# Side-chain changes in a minibinder against an SRPBCC family protein

The starting design was a 77-residue minibinder of three helices, modelled against an SRPBCC family protein from a Bacteroidales bacterium. Its third helix lay along a largely hydrophobic surface of the target, with smaller contributions from the other two. Every structure here was computed, and every statement about binding rests on a prediction, with nothing measured.

Target sequence: MAKVESKEVEINSSAEKIFNFLSDFTNFSLLIPDKVENWKATKEKCSFKVTGLTDFGMEISNKTPFTSIVIVNDKDISSPFPFTFNWEFDSINDSKTKVRSFFNLDINPMMSMMVKKPLQNFMDVLVDKLKEKMENNY

Starting binder sequence: NELKELIRKIVEELERKGKLSPEEEAMLRRAAEEAIEAIEEIEEAEEEGDEEKKEAAMRRLSRLLFFVAIFVLASNN

Modelled complex:
């Protein structure tokens, strides 16, 4: 099991607002990069394709208001590696929250070494986009 | 064949952007080569009627495509 973490960011927004935003995958499209195709989302599920290569599907598995969201593989879209995608929020006060994300991937150590940096870079951009969105109120 | 060409085009595009370290480029190129080999193994297994070989090659291909997709996602940010 490999764990890849984003940097931690402080967002000038409440944990409740950030949690509610991320708990709805229809909002998540605002964070997704250009190479994602066929994006489809409901509140709890999403699916997409990366540049004609492979399909990804995710669903919210668990929510702990207003501290964490756990996202897993959509059971209906086969994945070669089991994974979780996690958001964690640490409320500093009513208007400021520390946010980080992490992936857990069930991959061998050699593949883990290969993907760690690229995936970390992706996740760092993701938390930066979230910060920009929440602080600019959209 | 179409998938093999897509994989080659993706690697060329990622190398052209220049956002990968030489080590990352080498690993991506190796993964792409292995994915192409897995496609060829699937084709061979189909001709031979070897279902076990086909399934193993398909699983290997799926893992390699996932890996390439991660690099694609990382390069757009």

On one side, binder Leu6, Ile10, Leu65, Val68 and Val72 met the target segment from Val50 to Leu53. On the other, binder Met27, Phe67, Ile70, Phe71 and Ala74 faced a helical stretch of the target bearing Met111, Met114, Val115 and Pro118. Binder Ala69 and Leu73 sat among target Val50, Phe56 and Phe122, while binder Arg63 and Phe66 rested on the target loop at Pro80 and Phe81. Each mutant was made from, and compared with, the current lead, meaning the best design up to that point. All changes were in the binder.

## 1. Phe67→Leu/Ala69→Thr/Leu73→Glu

Phe67→Leu/Ala69→Thr/Leu73→Glu was predicted to make the design bind far worse. The mutant could not be placed reliably on the target, so its contacts were unknown. Binder Leu73 had lain against target Val50 and Phe122, where burying a carboxylate would probably be costly, and threonine may have crowded the space beside target Val50 and Phe56. The effects of the three changes could not be separated, and none was kept.

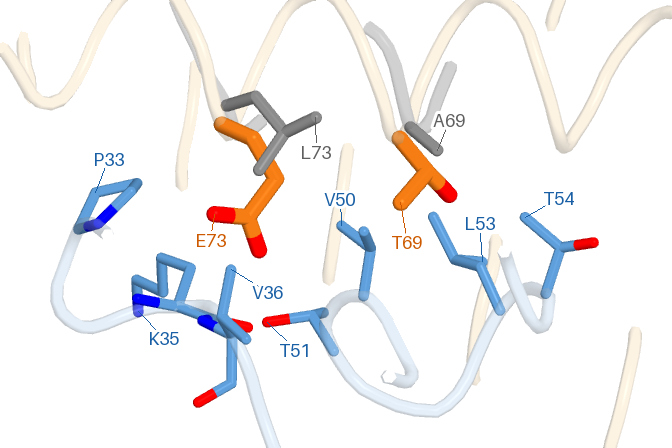
Leu73→Glu and Ala69→Thr, laid onto the starting pose near target Pro33, Val50 and Leu53, with old side chains gray, new ones orange and target residues blue. These views use one predicted model apiece and draw its polar contacts as dashes; some don't hold up in repeat predictions, and the text doesn't count them.

## 2. Ser62→Pro/Val68→Ile

Versus the current lead, Ser62→Pro/Val68→Ile was predicted to bind about equally well. Isoleucine, a slightly larger branched hydrophobe, met target Leu53 as valine had. Binder position 62 only grazed target Pro80 with either residue, and the mutant showed no evident penalty despite proline's tendency to disturb helices. The starting design remained the lead.

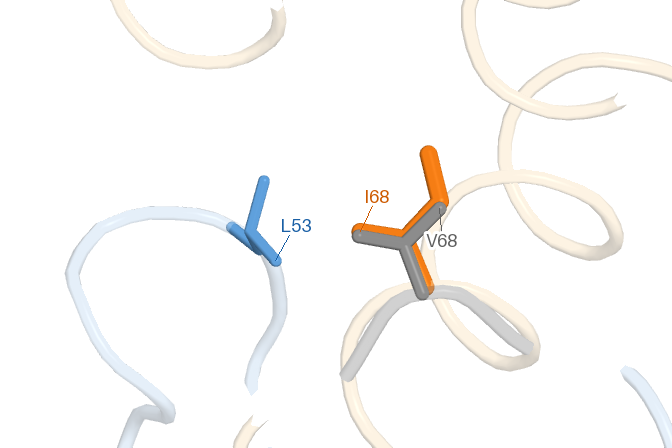
Val68→Ile beside target Leu53.

## 3. Leu65→Pro/Asn77→Arg

Leu65→Pro/Asn77→Arg was computed to reduce affinity, and no dependable binding arrangement emerged. Binder Leu65 had covered target Leu53, and the terminal Asn77 had touched target Val125. Proline lacks the backbone hydrogen needed within a helix, so it may have distorted helix 3 while also removing a hydrophobic contact. The arginine could have contributed too. Both changes were dropped.

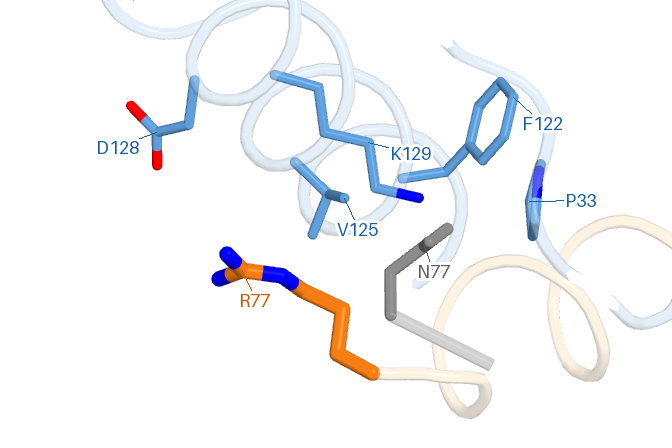
Asn77→Arg near target Val125, Asp128 and Lys129.

## 4. Val68→Asp/Ala69→Pro

In comparison to the current lead, the binder carrying Val68→Asp/Ala69→Pro showed a large loss of predicted affinity. Its position on the target was uncertain. The original residues had met target Leu53, Val50 and Phe56, all nonpolar. A charge facing that surface and a proline inside the main contact helix were both plausible causes, and the lead was unchanged.

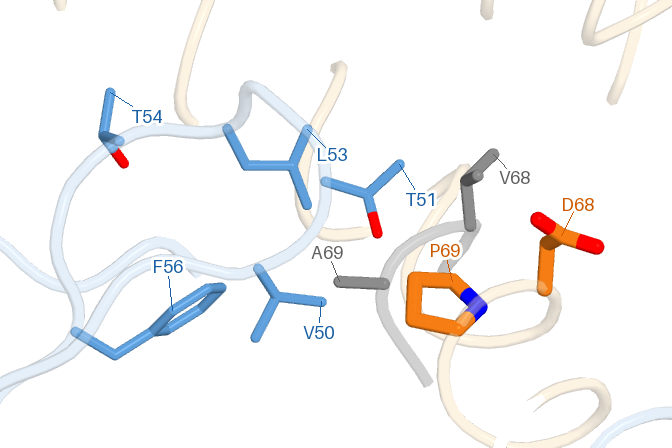
Ala69→Pro and Val68→Asp near target Val50, Leu53 and Phe56.

## 5. Ile7→Asp/Val68→Tyr

With Ile7→Asp/Val68→Tyr in place, the target was predicted to be engaged less well than by the current lead. The modelled complex was too uncertain to show new contacts. Binder Val68 had rested on target Leu53, which binder Ile7 only brushed. Tyrosine may have been too bulky for a site that accepted isoleucine, or aspartate may have disturbed the binder's own packing. Neither was retained.

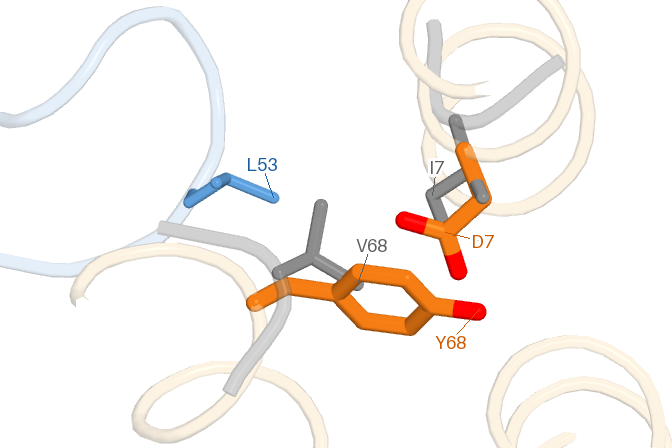
Val68→Tyr and Ile7→Asp near target Leu53.

## 6. Ile7→Ala/Arg63→Gln/Phe67→Trp

Ile7→Ala/Arg63→Gln/Phe67→Trp weakened predicted binding and left the binder without a well-defined placement. In the lead, binder Arg63 lay on target Pro80 and Phe81, and binder Phe67 on target Met111, Met114 and Val115. The larger tryptophan ring might have fitted poorly, or alanine might have loosened helix 1, but no contacts were available to decide. The mutant was discarded.

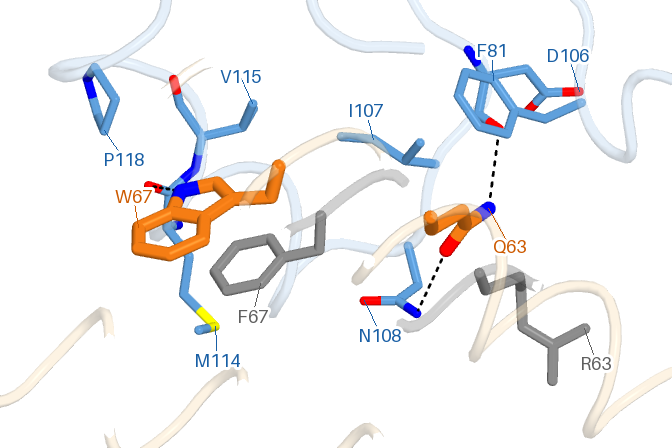
Phe67→Trp and Arg63→Gln near target Phe81, Ile107, Met114 and Val115.

## 7. Arg30→Phe/Ala31→Phe/Ser75→Tyr

Versus the current lead, Arg30→Phe/Ala31→Phe/Ser75→Tyr was predicted to bind better. None of the replaced residues had made a consistent contact. From helix 2, binder Phe30 now reached target Met114, and binder Phe31 reached target Met114 and Val115. At the end of helix 3, binder Tyr75 lay against target Pro118 and Asn121.

Nearby, binder Phe66 gained target Leu105, binder Phe67 exchanged target Met114 for Phe81, and binder Ile70 lost target Val115. The new rings probably helped by covering more of the target's helical surface, although their individual shares were unknown. This mutant became the current lead.

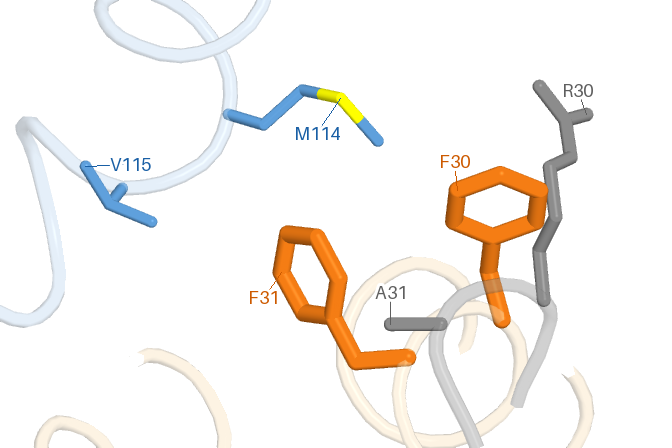
Ala31→Phe and Arg30→Phe beside target Met114 and Val115.

## 8. Glu13→His/Phe30→Met

Glu13→His/Phe30→Met was roughly neutral for computed affinity. Methionine kept the contact with target Met114, suggesting that binder position 30 did not require a ring. Histidine gave up the salt bridge that binder Glu13 made with target Lys35 in the lead, and binder Val72 also lost touch with that lysine. These contacts may have been worth little, unless the changes offset each other. The lead kept Glu13 and Phe30.

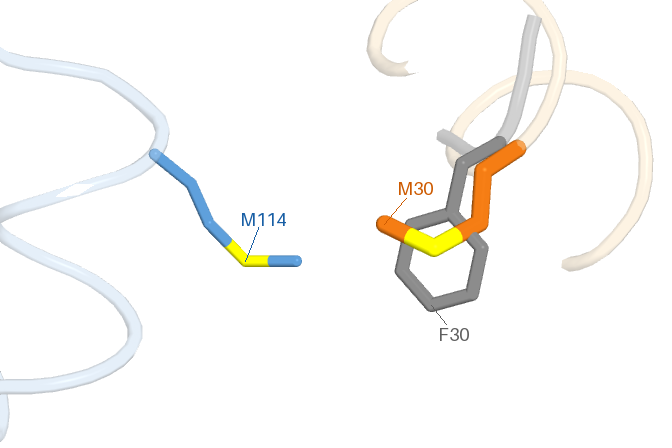
Phe30→Met beside target Met114.

## 9. Leu73→Phe/Asn76→His

In comparison to the current lead, the binder carrying Leu73→Phe/Asn76→His showed a loss of predicted affinity. Binder Phe73 retained target Pro33, Val50 and Phe122, and reached Val36 and Phe48 in place of Phe56. Binder His76 touched target Lys35 as asparagine had. Elsewhere, binder Val72 gained target Thr51, and binder Glu24 lost target Lys117. The larger ring may have shifted how the helix sat, but the contacts gave no clear explanation. Neither change was kept.

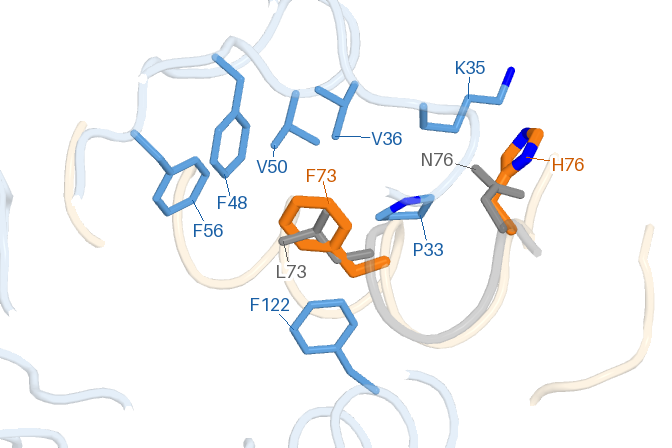
Leu73→Phe and Asn76→His among target Lys35, Val36, Phe48, Val50 and Phe122.

## 10. Leu3→Phe/Phe31→Ile/Phe67→Glu

With Leu3→Phe/Phe31→Ile/Phe67→Glu in place, modelled binding was weaker than for the current lead. Binder Phe3 made fuller contact with target Leu53 than leucine had, but binder Ile31 no longer reached target Val115. Binder Glu67 lost target Phe81 and Ile107 while remaining against Met111 and Val115. A charge in these nonpolar surroundings was a likely liability, perhaps compounded by the smaller residue at binder position 31. The lead stood.

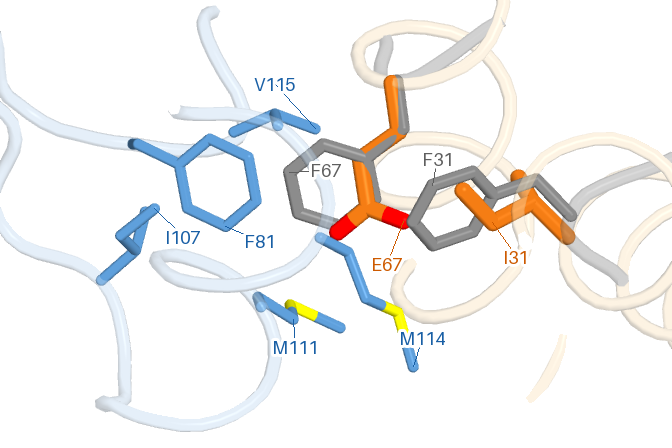
Phe67→Glu and Phe31→Ile near target Phe81, Met111, Met114 and Val115.

## 11. Phe66→Glu/Phe67→Trp

Phe66→Glu/Phe67→Trp was predicted to make the design bind worse. Binder Glu66 formed a hydrogen bond to target Ser79 and lost target Leu105, but stayed against target Phe56, Pro80 and Phe81. That bond may not have repaid the cost of stripping water from a carboxylate. Binder Trp67 met the same residues as phenylalanine, so its added bulk brought no new partner. Both changes were set aside.

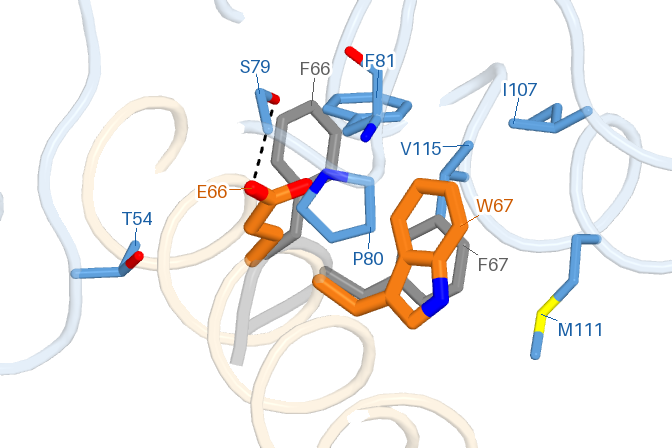
Phe66→Glu and Phe67→Trp near target Ser79, Pro80, Phe81 and Met111.

## 12. Ile7→Met/Tyr75→Ser

Versus the current lead, Ile7→Met/Tyr75→Ser bound worse in the prediction. Binder position 7 stayed at the fringe of target Leu53. Restoring serine removed the tyrosine's contacts with target Pro118 and Asn121, while binder Ala74 lost target Phe122 and binder Lys17 approached the like-charged target Lys35. Aromatic rings often stack well on proline, so losing the tyrosine was the likelier cause, though it was not tested alone. The lead retained Ile7 and Tyr75.

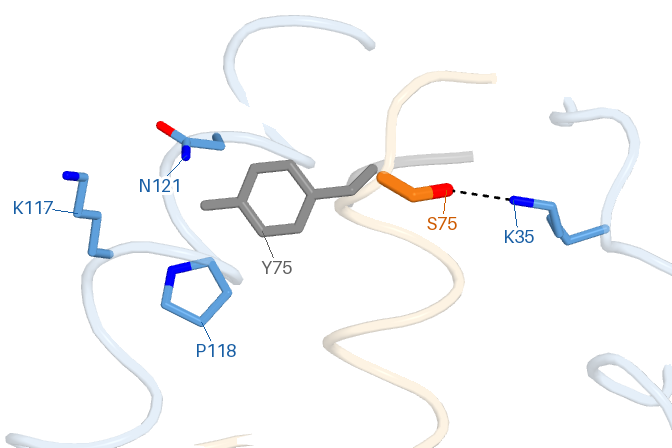
Tyr75→Ser near target Pro118 and Asn121.

## 13. Phe67→Tyr/Ile70→Tyr

Phe67→Tyr/Ile70→Tyr lowered the computed affinity. Binder Tyr67 lost target Ile107. Binder Tyr70 kept target Leu119 and reached Phe56, Phe81 and Val115, but left Pro118. The neighbouring binder Phe66 traded target Leu105 for Thr54. Despite the wider reach at position 70, the tyrosines may have crowded the centre of the interface or buried hydroxyl groups without partners. They were not carried forward.

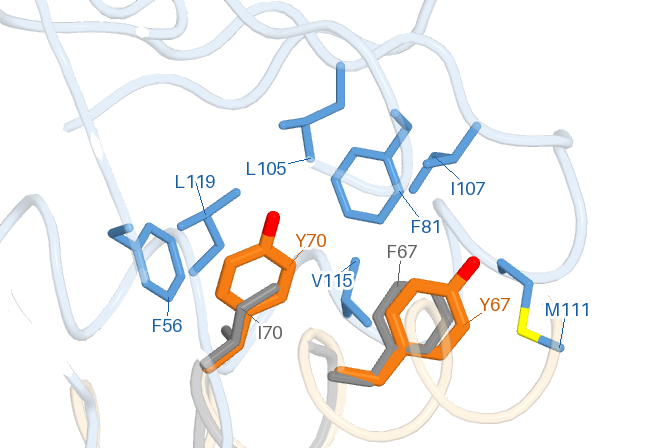
Phe67→Tyr and Ile70→Tyr among target Phe56, Phe81, Val115 and Leu119.

## 14. Met27→Asp/Phe67→Leu

In comparison to the current lead, the binder carrying Met27→Asp/Phe67→Leu showed a gain in predicted affinity. Binder Asp27 still touched target Met114. Binder Leu67 kept target Phe81 and Met111 but released Ile107 and Val115, and binder Ile70 regained target Val115.

A smaller hydrophobe may have let helix 3 settle more favorably, although the aspartate could share the credit. Phe67→Leu had also appeared in mutant 1, which suggested that the loss there came from its companions or the different background. Both changes entered the current lead.

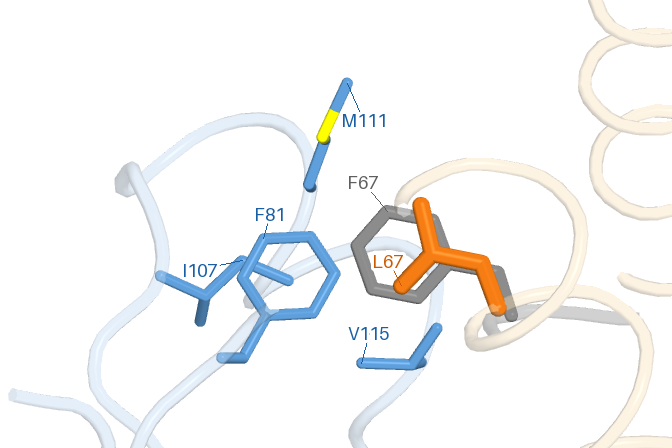
Phe67→Leu near target Phe81, Ile107, Met111 and Val115.

## 15. Leu6→Val/Ile70→Ala

With Leu6→Val/Ile70→Ala in place, the target was expected to be held less well than by the current lead. Binder Val6 maintained the contact with target Gly52. Binder Ile70 had fitted against target Val115, Pro118 and Leu119, whereas alanine only skimmed the latter two, probably leaving a hydrophobic space unfilled. Binder Ile10 and Asn77 also lost target Thr51 and Pro33, respectively. The lead was unchanged.

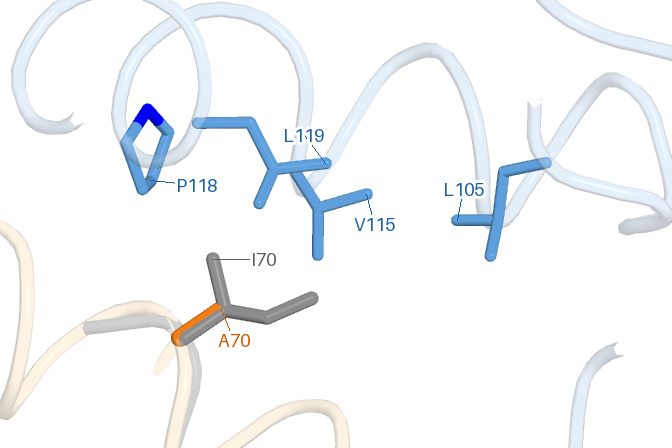
Ile70→Ala near target Val115, Pro118 and Leu119.

## 16. Phe66→Gly/Ala74→Gly

Phe66→Gly/Ala74→Gly was predicted to make the design bind better. Binder Phe66 had lain against target Phe56, Pro80, Phe81 and Leu105. Binder Ala74 had met target Pro118 and Phe122, with a backbone hydrogen bond to Asn121. Both glycines made only glancing contact. Binder Arg63 also left target Pro80 and Phe81, and binder Leu73 left target Phe56.

In return, binder Leu6, Phe31 and Ile70 gained target Leu53, Met111 and Phe81, respectively. Removing bulk may have let the binder reseat, but the contacts did not readily explain the improvement, and glycine usually destabilizes helices. Both changes were kept.

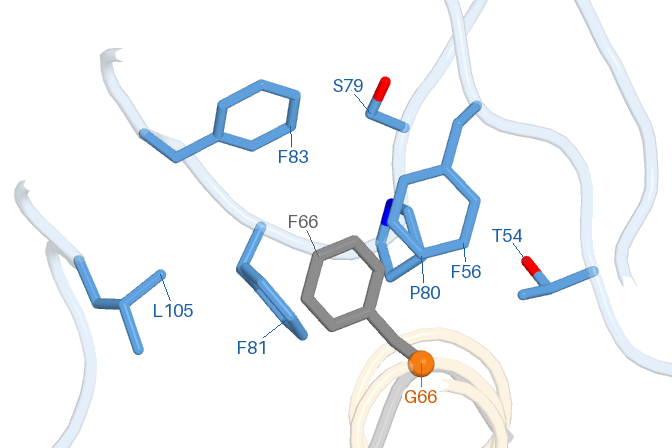
Phe66→Gly near target Thr54, Phe56, Pro80 and Phe81.

## The resulting design and the target's preferences

Mutant 16 was the best design overall and was predicted to bind far better than the start, with a confidently modelled interface. It carried Met27→Asp/Arg30→Phe/Ala31→Phe/Phe66→Gly/Phe67→Leu/Ala74→Gly/Ser75→Tyr.

Final binder sequence: NELKELIRKIVEELERKGKLSPEEEADLRFFAEEAIEAIEEIEEAEEEGDEEKKEAAMRRLSRLLGLVAIFVLGYNN

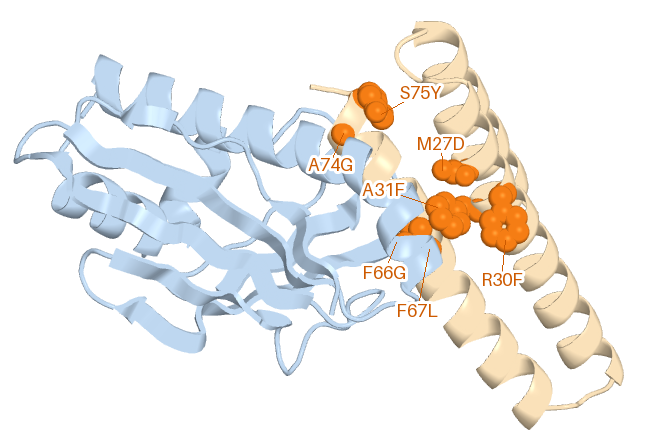
The final complex, with the target pale blue, the binder pale orange and side chains that differ from the start shown as orange spheres.

The predictions favored a helix 3 whose central contacts were mostly aliphatic. Binder Leu65 and Val68 covered target Leu53, supported by binder Leu6 and Ile10, and isoleucine also served at position 68. Binder Ala69, Val72 and Leu73 gathered around target Val50. Binder Leu67 and Ile70 bridged target Phe81 and the helical surface from Met111 to Leu119.

Larger side chains were favored along that helical surface. Binder Phe31 and either phenylalanine or methionine at position 30 covered target Met114, while binder Phe71 and Tyr75 met target Pro118, the tyrosine also hydrogen bonding to target Asn121. Glycines at binder positions 66 and 74 were favored as a pair, for reasons that remained unclear.

The predictions disfavored mutants with acidic residues at binder positions 66, 67, 68 or 73, proline at 65 or 69, or alanine at 70. They also disfavored those with tryptophan or tyrosine at 67, or aromatic rings at 68, 70 or 73. Because these changes all came in combinations, each preference is an inference. Together they pointed to an unbroken helix with moderately sized hydrophobes at the centre of the interface, aromatic rings at its edge and no buried charge.